A phenylalanine set in a loop, just beyond a cluster of cysteines, was the most distinctive residue of this site on a bacterial DUF1858 domain-containing protein. A 91-residue minibinder faced that loop and the neighbouring helices with its first and fourth helices. All structures and outcomes here were predicted by computation, and none came from an assay.

Target sequence: MKQAIRSDMTLLDIVSAHEQTIETFHRYDEQAGVCLCCTALFDTVEAVASAYQLDLGALMVDLNQAASQA

Starting binder: HNLSKKEREERRRLRKMAKGMLKKIKRYVKEVKNVPEEVRRLLKEILKHEDDPELQLNLMEYVAEEFPDEEVVKKALRFFRLHLLVVEMAQ

Modelled complex:
């Protein structure tokens, strides 16, 4: 199956298409020190990972896993 | 209807998310460039109804019918759909 989520998508693009990814982003809030879905909805995932020193690869795996679950 | 502690904490988080989302979209509408002034004005009017997310979405759908090709309008529509969903999840 092709993965639906790309790192150049914004958090808004992702969570509006796959609301279960809200919880995925929440798991990264402690590491980021902010509520990602509160503050970064209009930023791309790659920009957020860079800005908050998150592991982009791990985040993308987690997001695509959450999106494939129904 | 008693909620578990975990469920109450999740609802509290979702309410916080909904409030933060509104702050972010207000800033976005203020700062976004290359937007027709009529569109910016309509978005600001929608944001005045922050205590009525269903009304916000209904109004936003009307704006999207009038300006279907504006990127800011497409993003705002997705935003207000998500915002209503988050508010409903938090209840």
């Amino acid at each position: 199956m092709k993965q639906a989520i790309r790192s150049d998508m914004t958090l808004l693009d992702i969570v509006s298409a796959h609301e279960q990814t809200i919880e995925t982003f929440h798991r990264y809030d402690e590491q980021a020190g902010v509520c990602l879905c509160c503050t970064a909805l209009f930023d791309t995932v790659e920009a957020v990972a860079s800005a908050y020193q998150l592991d982009l690869g791990a985040l993308m795996v987690d997001l695509n896993q959450a999106a494939s679950q129904a | 209807h008693n909620l578990s502690k975990k469920e109450r904490e999740e609802r509290r988080r979702l309410r916080k998310m909904a409030k933060g989302m509104l702050k972010k979209i207000k800033r976005y509408v203020k700062e976004v460039k290359n937007v027709p002034e009529e569109v910016r004005r309509l978005l600001k009017e929608i944001l005045k109804h922050e205590d009525d997310p269903e009304l916000q979405l209904n109004l936003m759908e009307y704006v999207a019918e009038e300006f279907p090709d504006e990127e800011v309008v497409k993003k705002a529509l997705r935003f207000f759909r998500l915002h209503l969903l988050v508010v409903e999840m938090a209840q």

Each variant was built on, and compared with, the best design up to that point, called the template.

Carrying Met17Val and Tyr28Pro, the complex appeared less stable than with the starting template. On binder helix 1, Met17 had rested against target Ile22, Cys37 and Cys38, and Tyr28 against the loop phenylalanine, Phe42. The variant could not be placed reliably. Valine has less reach and proline disrupts helices, so either swap could have been responsible.

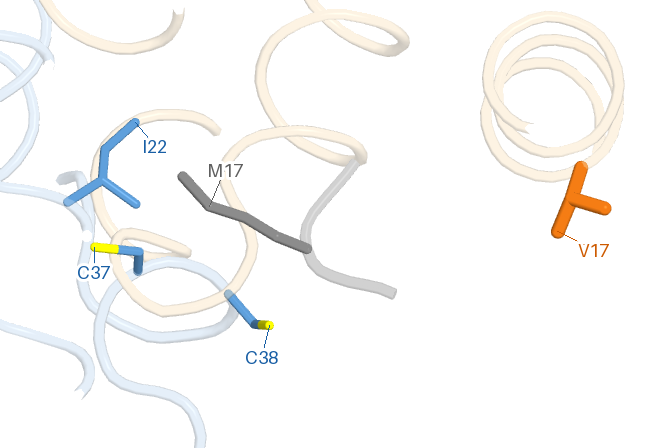
Met17Val laid onto the template's pose, with the old side chain gray, the new one orange, and target Ile22, Cys37 and Cys38 blue. Only one of the repeated predictions is pictured each time, with dashes for its possible hydrogen bonds; some don't hold up in repeat predictions, and the text doesn't count them.

After Met21Tyr and Tyr28Ser, the binder showed a large loss in predicted affinity. Its Met21 had lain against target Leu41, next to the Tyr28 contact with target Phe42. No dependable pose emerged, but a rigid ring at 21 and a small polar group at 28 may both have suited this hydrophobic loop poorly.

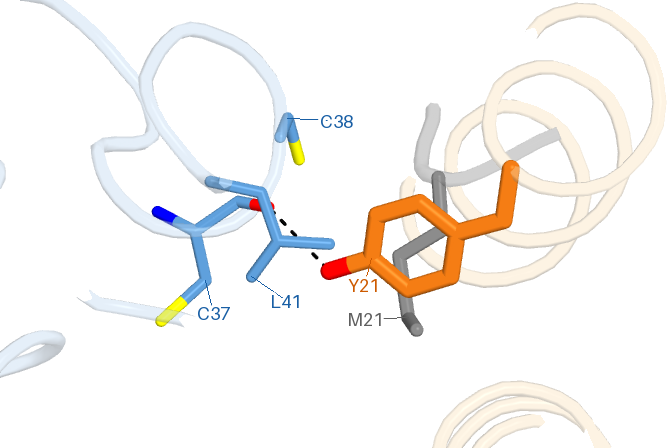
Met21Tyr beside target Cys37, Cys38 and Leu41.

Bearing Leu42Ala and Lys75Leu, the binder was predicted to bind more strongly. Its position 42, on helix 2, made no lasting target contact in either form. On helix 4, Lys75 had only grazed target Leu12, whereas leucine settled against both Leu12 and Phe42. That hydrophobic packing was the likelier cause, although the swaps were not separated. Both passed into the template.

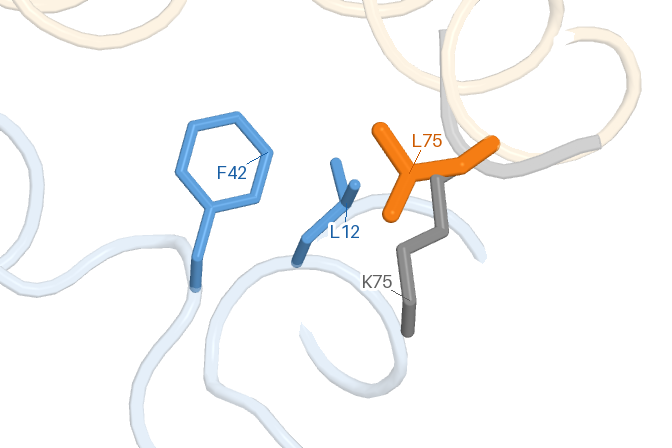
Lys75Leu with target Leu12 and Phe42.

When Lys16Tyr and Phe79Ile went into the binder, modelled affinity fell. Tyrosine packed against target Cys35 and Cys38, where lysine had merely brushed Cys38. Ile79 kept the phenylalanine's contact with target Phe42 but traded Leu41 for Leu12. Its branched shape may have fitted helix 4 less well, though the contacts did not clearly explain the loss.

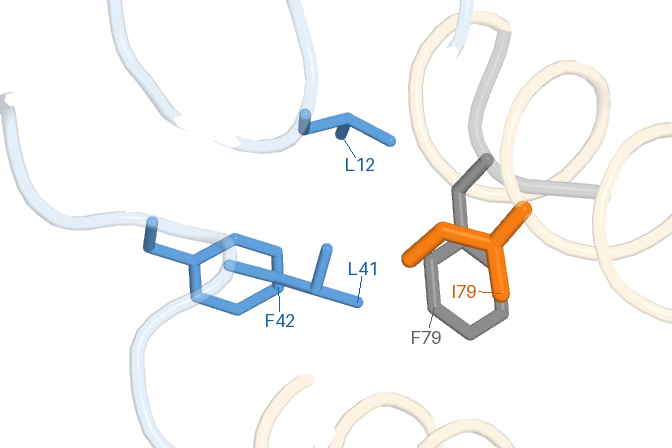
Phe79Ile near target Leu12, Leu41 and Phe42.

Carrying Lys24Gln, the complex appeared far more stable than with the template. The lysine, on helix 1, had hydrogen-bonded to the backbone of target Thr39 and leaned on Thr39 and Phe42. Glutamine instead bonded to the backbone of target Cys37, Cys38, Ala40 and Leu41, while nestling against Cys38, Thr39, Leu41 and Phe42. An amide both donates and accepts hydrogen bonds and is easier to bury than a charge, which probably suited this stretch of backbone. Elsewhere, binder Lys16 gained packing with target Cys38, and binder Phe79 lost it with Leu41. This variant became the template.

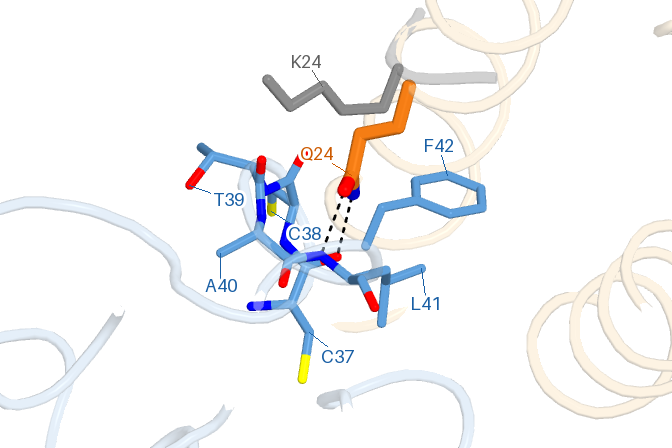
Lys24Gln and the target segment from Cys37 to Phe42.

After Arg13Ser, the binder showed about the same predicted affinity as the template. Arginine had formed a salt bridge with target Glu23 and had both hydrogen-bonded and packed with His26, which serine scarcely reached. Those polar contacts apparently brought little net benefit, perhaps because water competed for them. Like every tie, this one left the template unchanged.

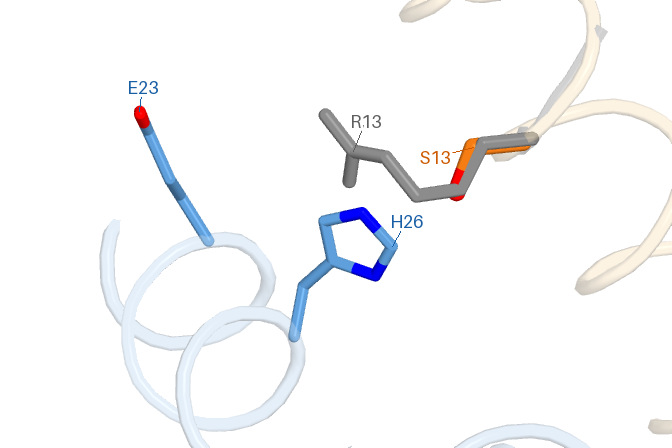
Arg13Ser opposite target Glu23 and His26.

Bearing Lys16Arg, the binder was expected to bind with much the same strength. The swap kept the positive charge but reduced the packing against target Cys38 to a light touch, suggesting that little depended on that contact.

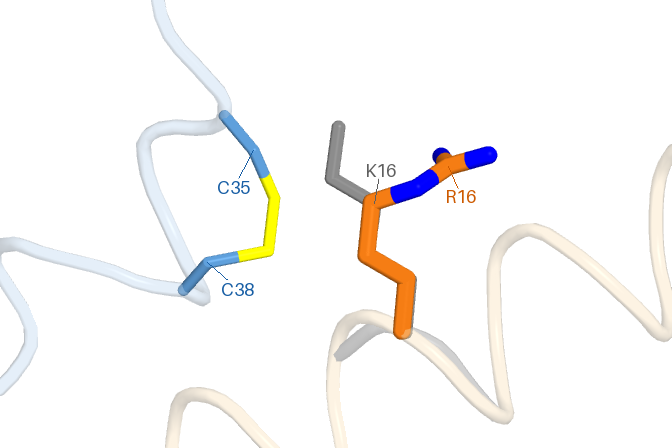
Lys16Arg near target Cys35 and Cys38.

When Arg13Tyr and Leu75Trp were put in together, computed affinity held. Tyrosine gave up arginine's salt bridge and hydrogen bond, and lay against target His26 and Cys35. Tryptophan met the same target residues as leucine, Leu12 and Phe42. Both swaps could have been neutral, or their effects could have cancelled.

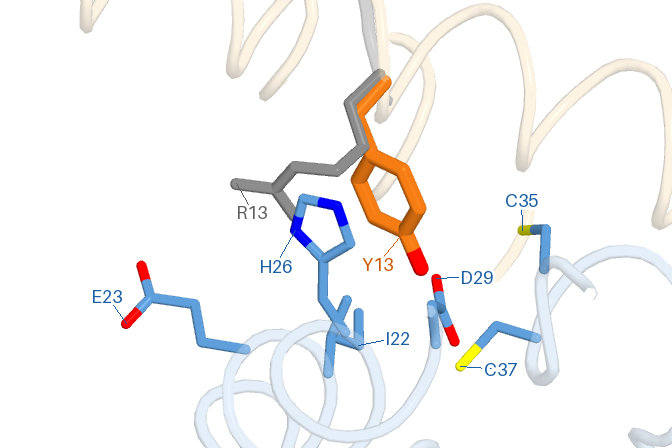
Arg13Tyr with target Ile22, Glu23, His26, Asp29, Cys35 and Cys37.

Carrying Leu14Phe and Val86Tyr, the complex appeared far less stable. Both original side chains had been barely within reach of target Ile22, and both rings now pressed on it. Binder Met17 meanwhile shifted from target Ile22 to Cys38. The added bulk may have crowded out packing that already fitted well.

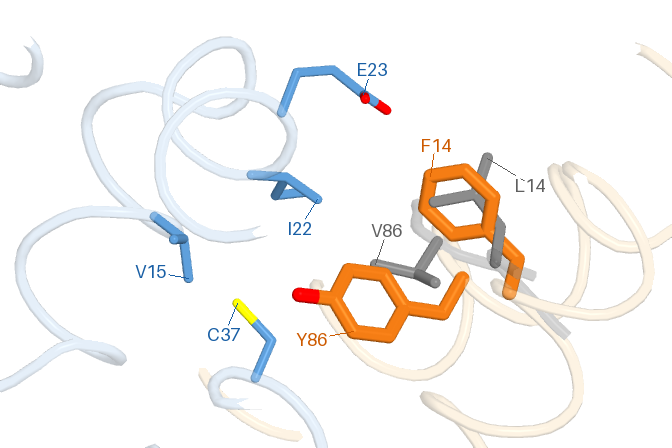
Leu14Phe and Val86Tyr around target Val15, Ile22, Glu23 and Cys37.

After Lys16Phe, predicted affinity was on a par with the template's. The ring rested on target Cys38 as lysine had, so the charge at binder position 16 seemed dispensable and an aromatic group offered no evident advantage.

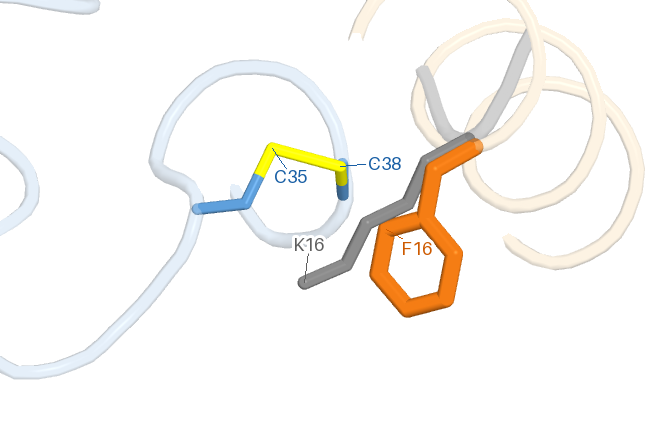
Lys16Phe beside target Cys35 and Cys38.

Bearing Phe79Leu and Leu82Lys, the binder was predicted to bind far less strongly. In the template, Phe79 had only skimmed target Leu12, Leu41 and Phe42, while Leu82 had sat on target Val15. The variant's pose was too uncertain to interpret. Placing a charge against that hydrophobic valine was a plausible cause.

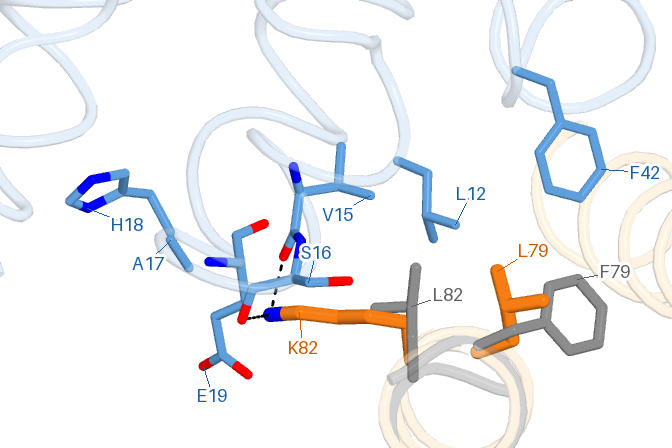
Phe79Leu and Leu82Lys with target Leu12, Val15 through Glu19, and Phe42.

When Leu75Asn entered the binder, modelled affinity stayed about level. Asparagine largely let go of target Leu12 and Phe42, but binder Arg78 picked up packing against Leu12, which may have compensated. The earlier gain might therefore have owed as much to removing Lys75, or to Leu42Ala, as to adding a hydrophobic side chain.

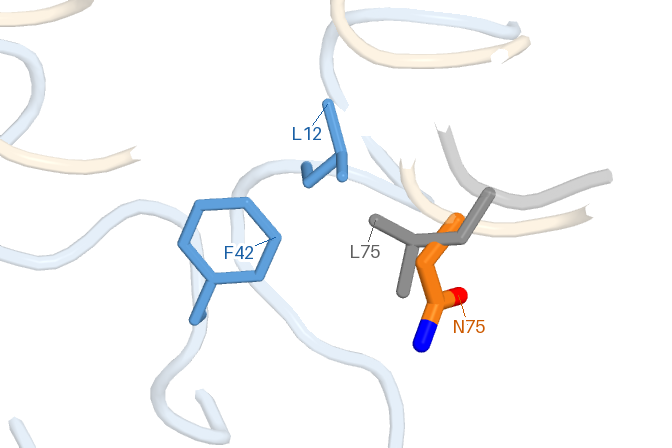
Leu75Asn facing target Leu12 and Phe42.

Carrying Met17Tyr and Gly20Asp, the complex appeared much less stable than with the template. Tyrosine kept methionine's contact with target Ile22 but exchanged Cys37 for Cys35 and Cys38. Aspartate pressed on target Cys38, which glycine had hardly touched, and binder Lys16 lost its hold there. Helix 1 may have had too little room beside the cysteines for a ring, a carboxylate or both.

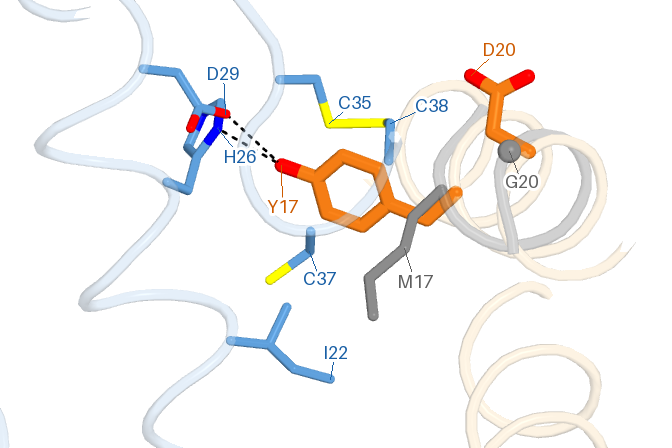
Met17Tyr and Gly20Asp with target Ile22, His26, Asp29, Cys35, Cys37 and Cys38.

After Lys16Leu and Val86Tyr, the binder showed a steep loss in computed affinity. Leu16 drew back from target Cys38, while Tyr86 again pushed against Ile22. Binder Met17 gained target Cys38, but Arg13 lost its hydrogen bond to target His26 and Leu85 its packing with target Glu19. Since position 16 had tolerated other swaps and Val86Tyr had now featured in two large losses, the tyrosine was the main suspect, though it was never tested alone.

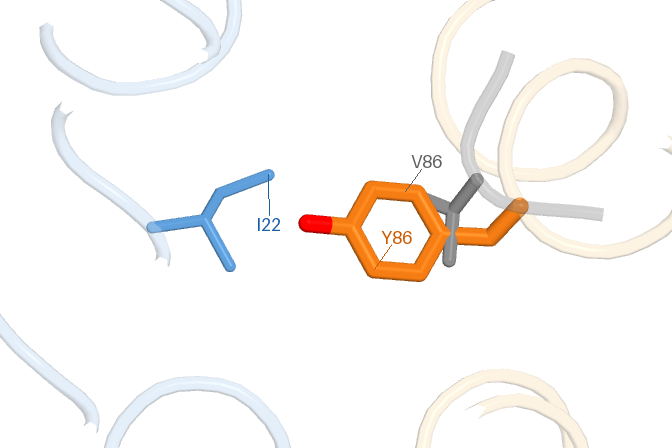
Val86Tyr next to target Ile22.

Bearing Leu82Val, the binder bound with essentially unchanged strength in the prediction. Valine kept the contact with target Val15 and added Ser16. Binder Arg78 also reached target Ser16, and binder Phe79 regained Leu41. A smaller hydrophobic side chain thus seemed sufficient at 82.

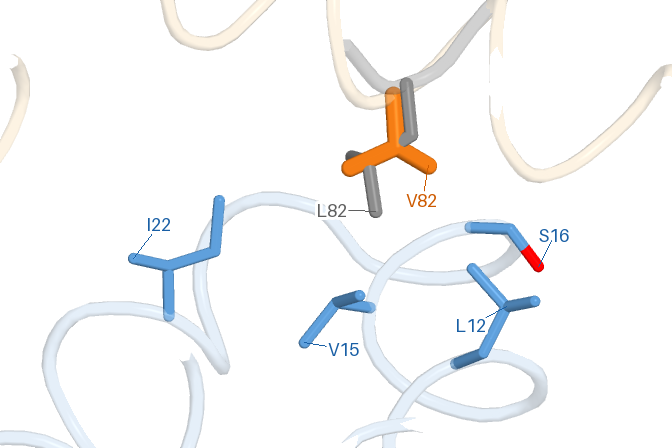
Leu82Val among target Leu12, Val15, Ser16 and Ile22.

When Arg13Tyr went in alone, predicted affinity rose. The salt bridge to target Glu23 and the hydrogen bond to His26 gave way to a ring lying against Ile22, His26 and Cys35. As serine had matched arginine, the gain probably came from covering this largely nonpolar patch. When paired with Leu75Trp, the tyrosine had lacked the Ile22 contact, and the tryptophan may have offset its benefit. Tyr13 joined the template.

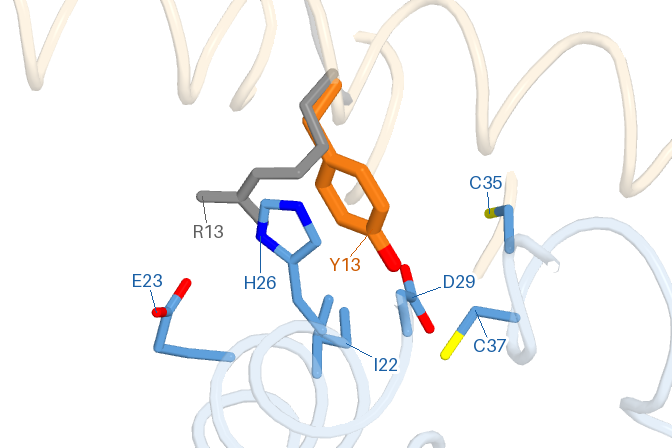
Arg13Tyr facing target Ile22, Glu23, His26, Asp29, Cys35 and Cys37.

Carrying Leu14Trp and Leu85Lys, the complex appeared about as stable as with the new template. Tryptophan made fuller contact with target Ile22, and lysine kept leucine's packing against Glu19 while adding a salt bridge to it. Binder Leu82, however, came away from target Val15, so gains and losses may have balanced. Tolerance of a large ring at 14 also cast further suspicion on Val86Tyr.

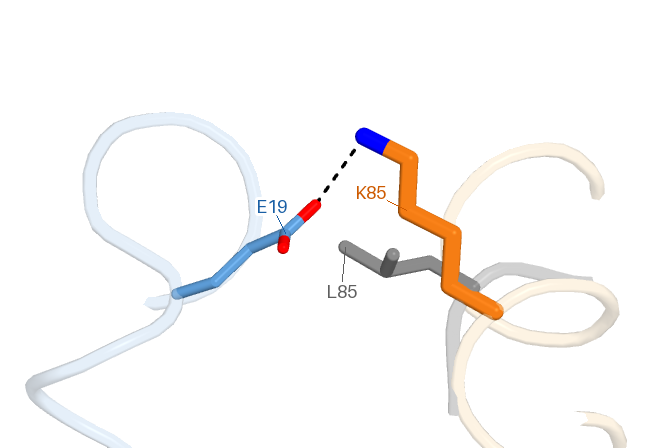
Leu85Lys beside target Glu19.

After Phe79Leu, the binder showed parity with the template in modelled affinity. Leucine preserved the contact with target Leu12 and added Phe42, so a ring seemed unnecessary here. This pointed to Leu82Lys as the cause of that pair's large loss, although the template had since changed.

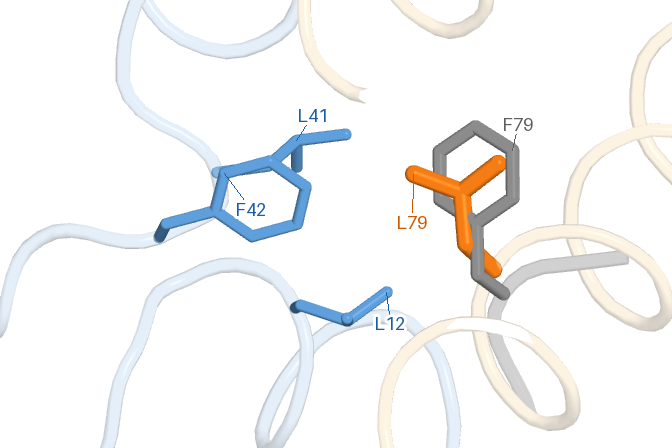
Phe79Leu with target Leu12, Leu41 and Phe42.

Bearing Tyr28Met, the binder was expected to bind about as strongly as the template. Methionine took over the contact with target Phe42, although binder Ile25 slipped off that ring and binder Phe79 off target Leu12. A long hydrophobic side chain could apparently stand in for tyrosine.

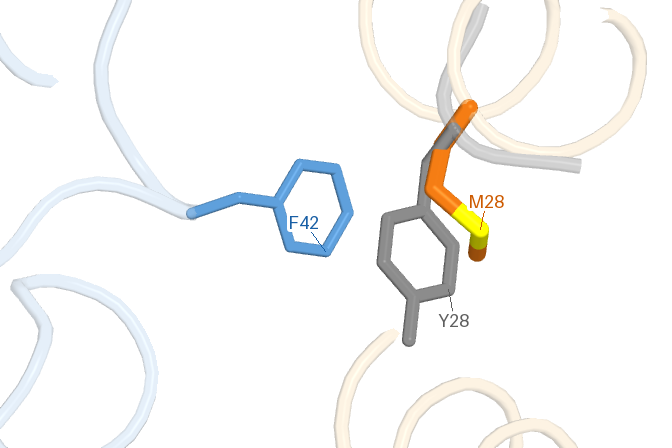
Tyr28Met against target Phe42.

The best design overall carried Arg13Tyr, Lys24Gln, Leu42Ala and Lys75Leu. It was predicted to bind far better than the starting binder, with a confidently modelled interface.

Final binder: HNLSKKEREERRYLRKMAKGMLKQIKRYVKEVKNVPEEVRRALKEILKHEDDPELQLNLMEYVAEEFPDEEVVKLALRFFRLHLLVVEMAQ

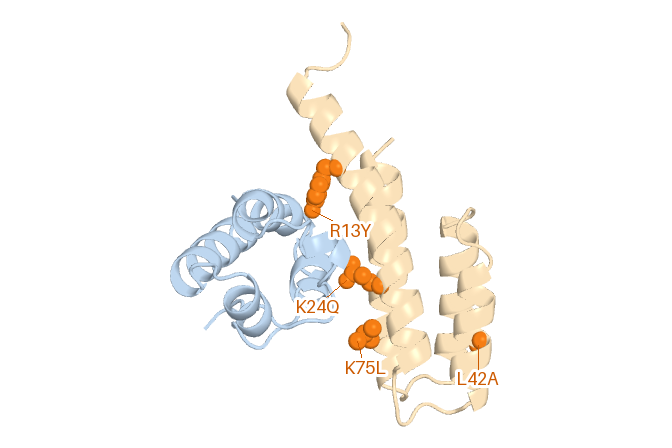
The final complex, with the target pale blue, the binder pale orange and the side chains that differ from the start as orange spheres.

The predictions favored, above all, glutamine at binder position 24 to hydrogen-bond with the target backbone between Cys37 and Leu41, along with tyrosine at 13 to cover target Ile22, His26 and Cys35. Around these, the best design kept hydrophobic packing: Met17 on target Ile22 and Cys37, Met21 on target Leu41, and Ile25 and Tyr28 on target Phe42. Methionine served equally at 28. On helix 4, the models accepted leucine or asparagine at 75, phenylalanine or leucine at 79, and leucine or valine at 82, while Arg78 retained its salt bridge to target Asp13. Binder position 16 was permissive, and salt bridges from 13 or 85 brought no clear reward.

The warnings all came from paired swaps and so remained inferences. The predictions argued against a bulky ring at binder position 86, a charge at 82, tyrosine at 17 or 21, aspartate at 20, and proline or serine at 28, with valine at 17 and isoleucine at 79 also under suspicion.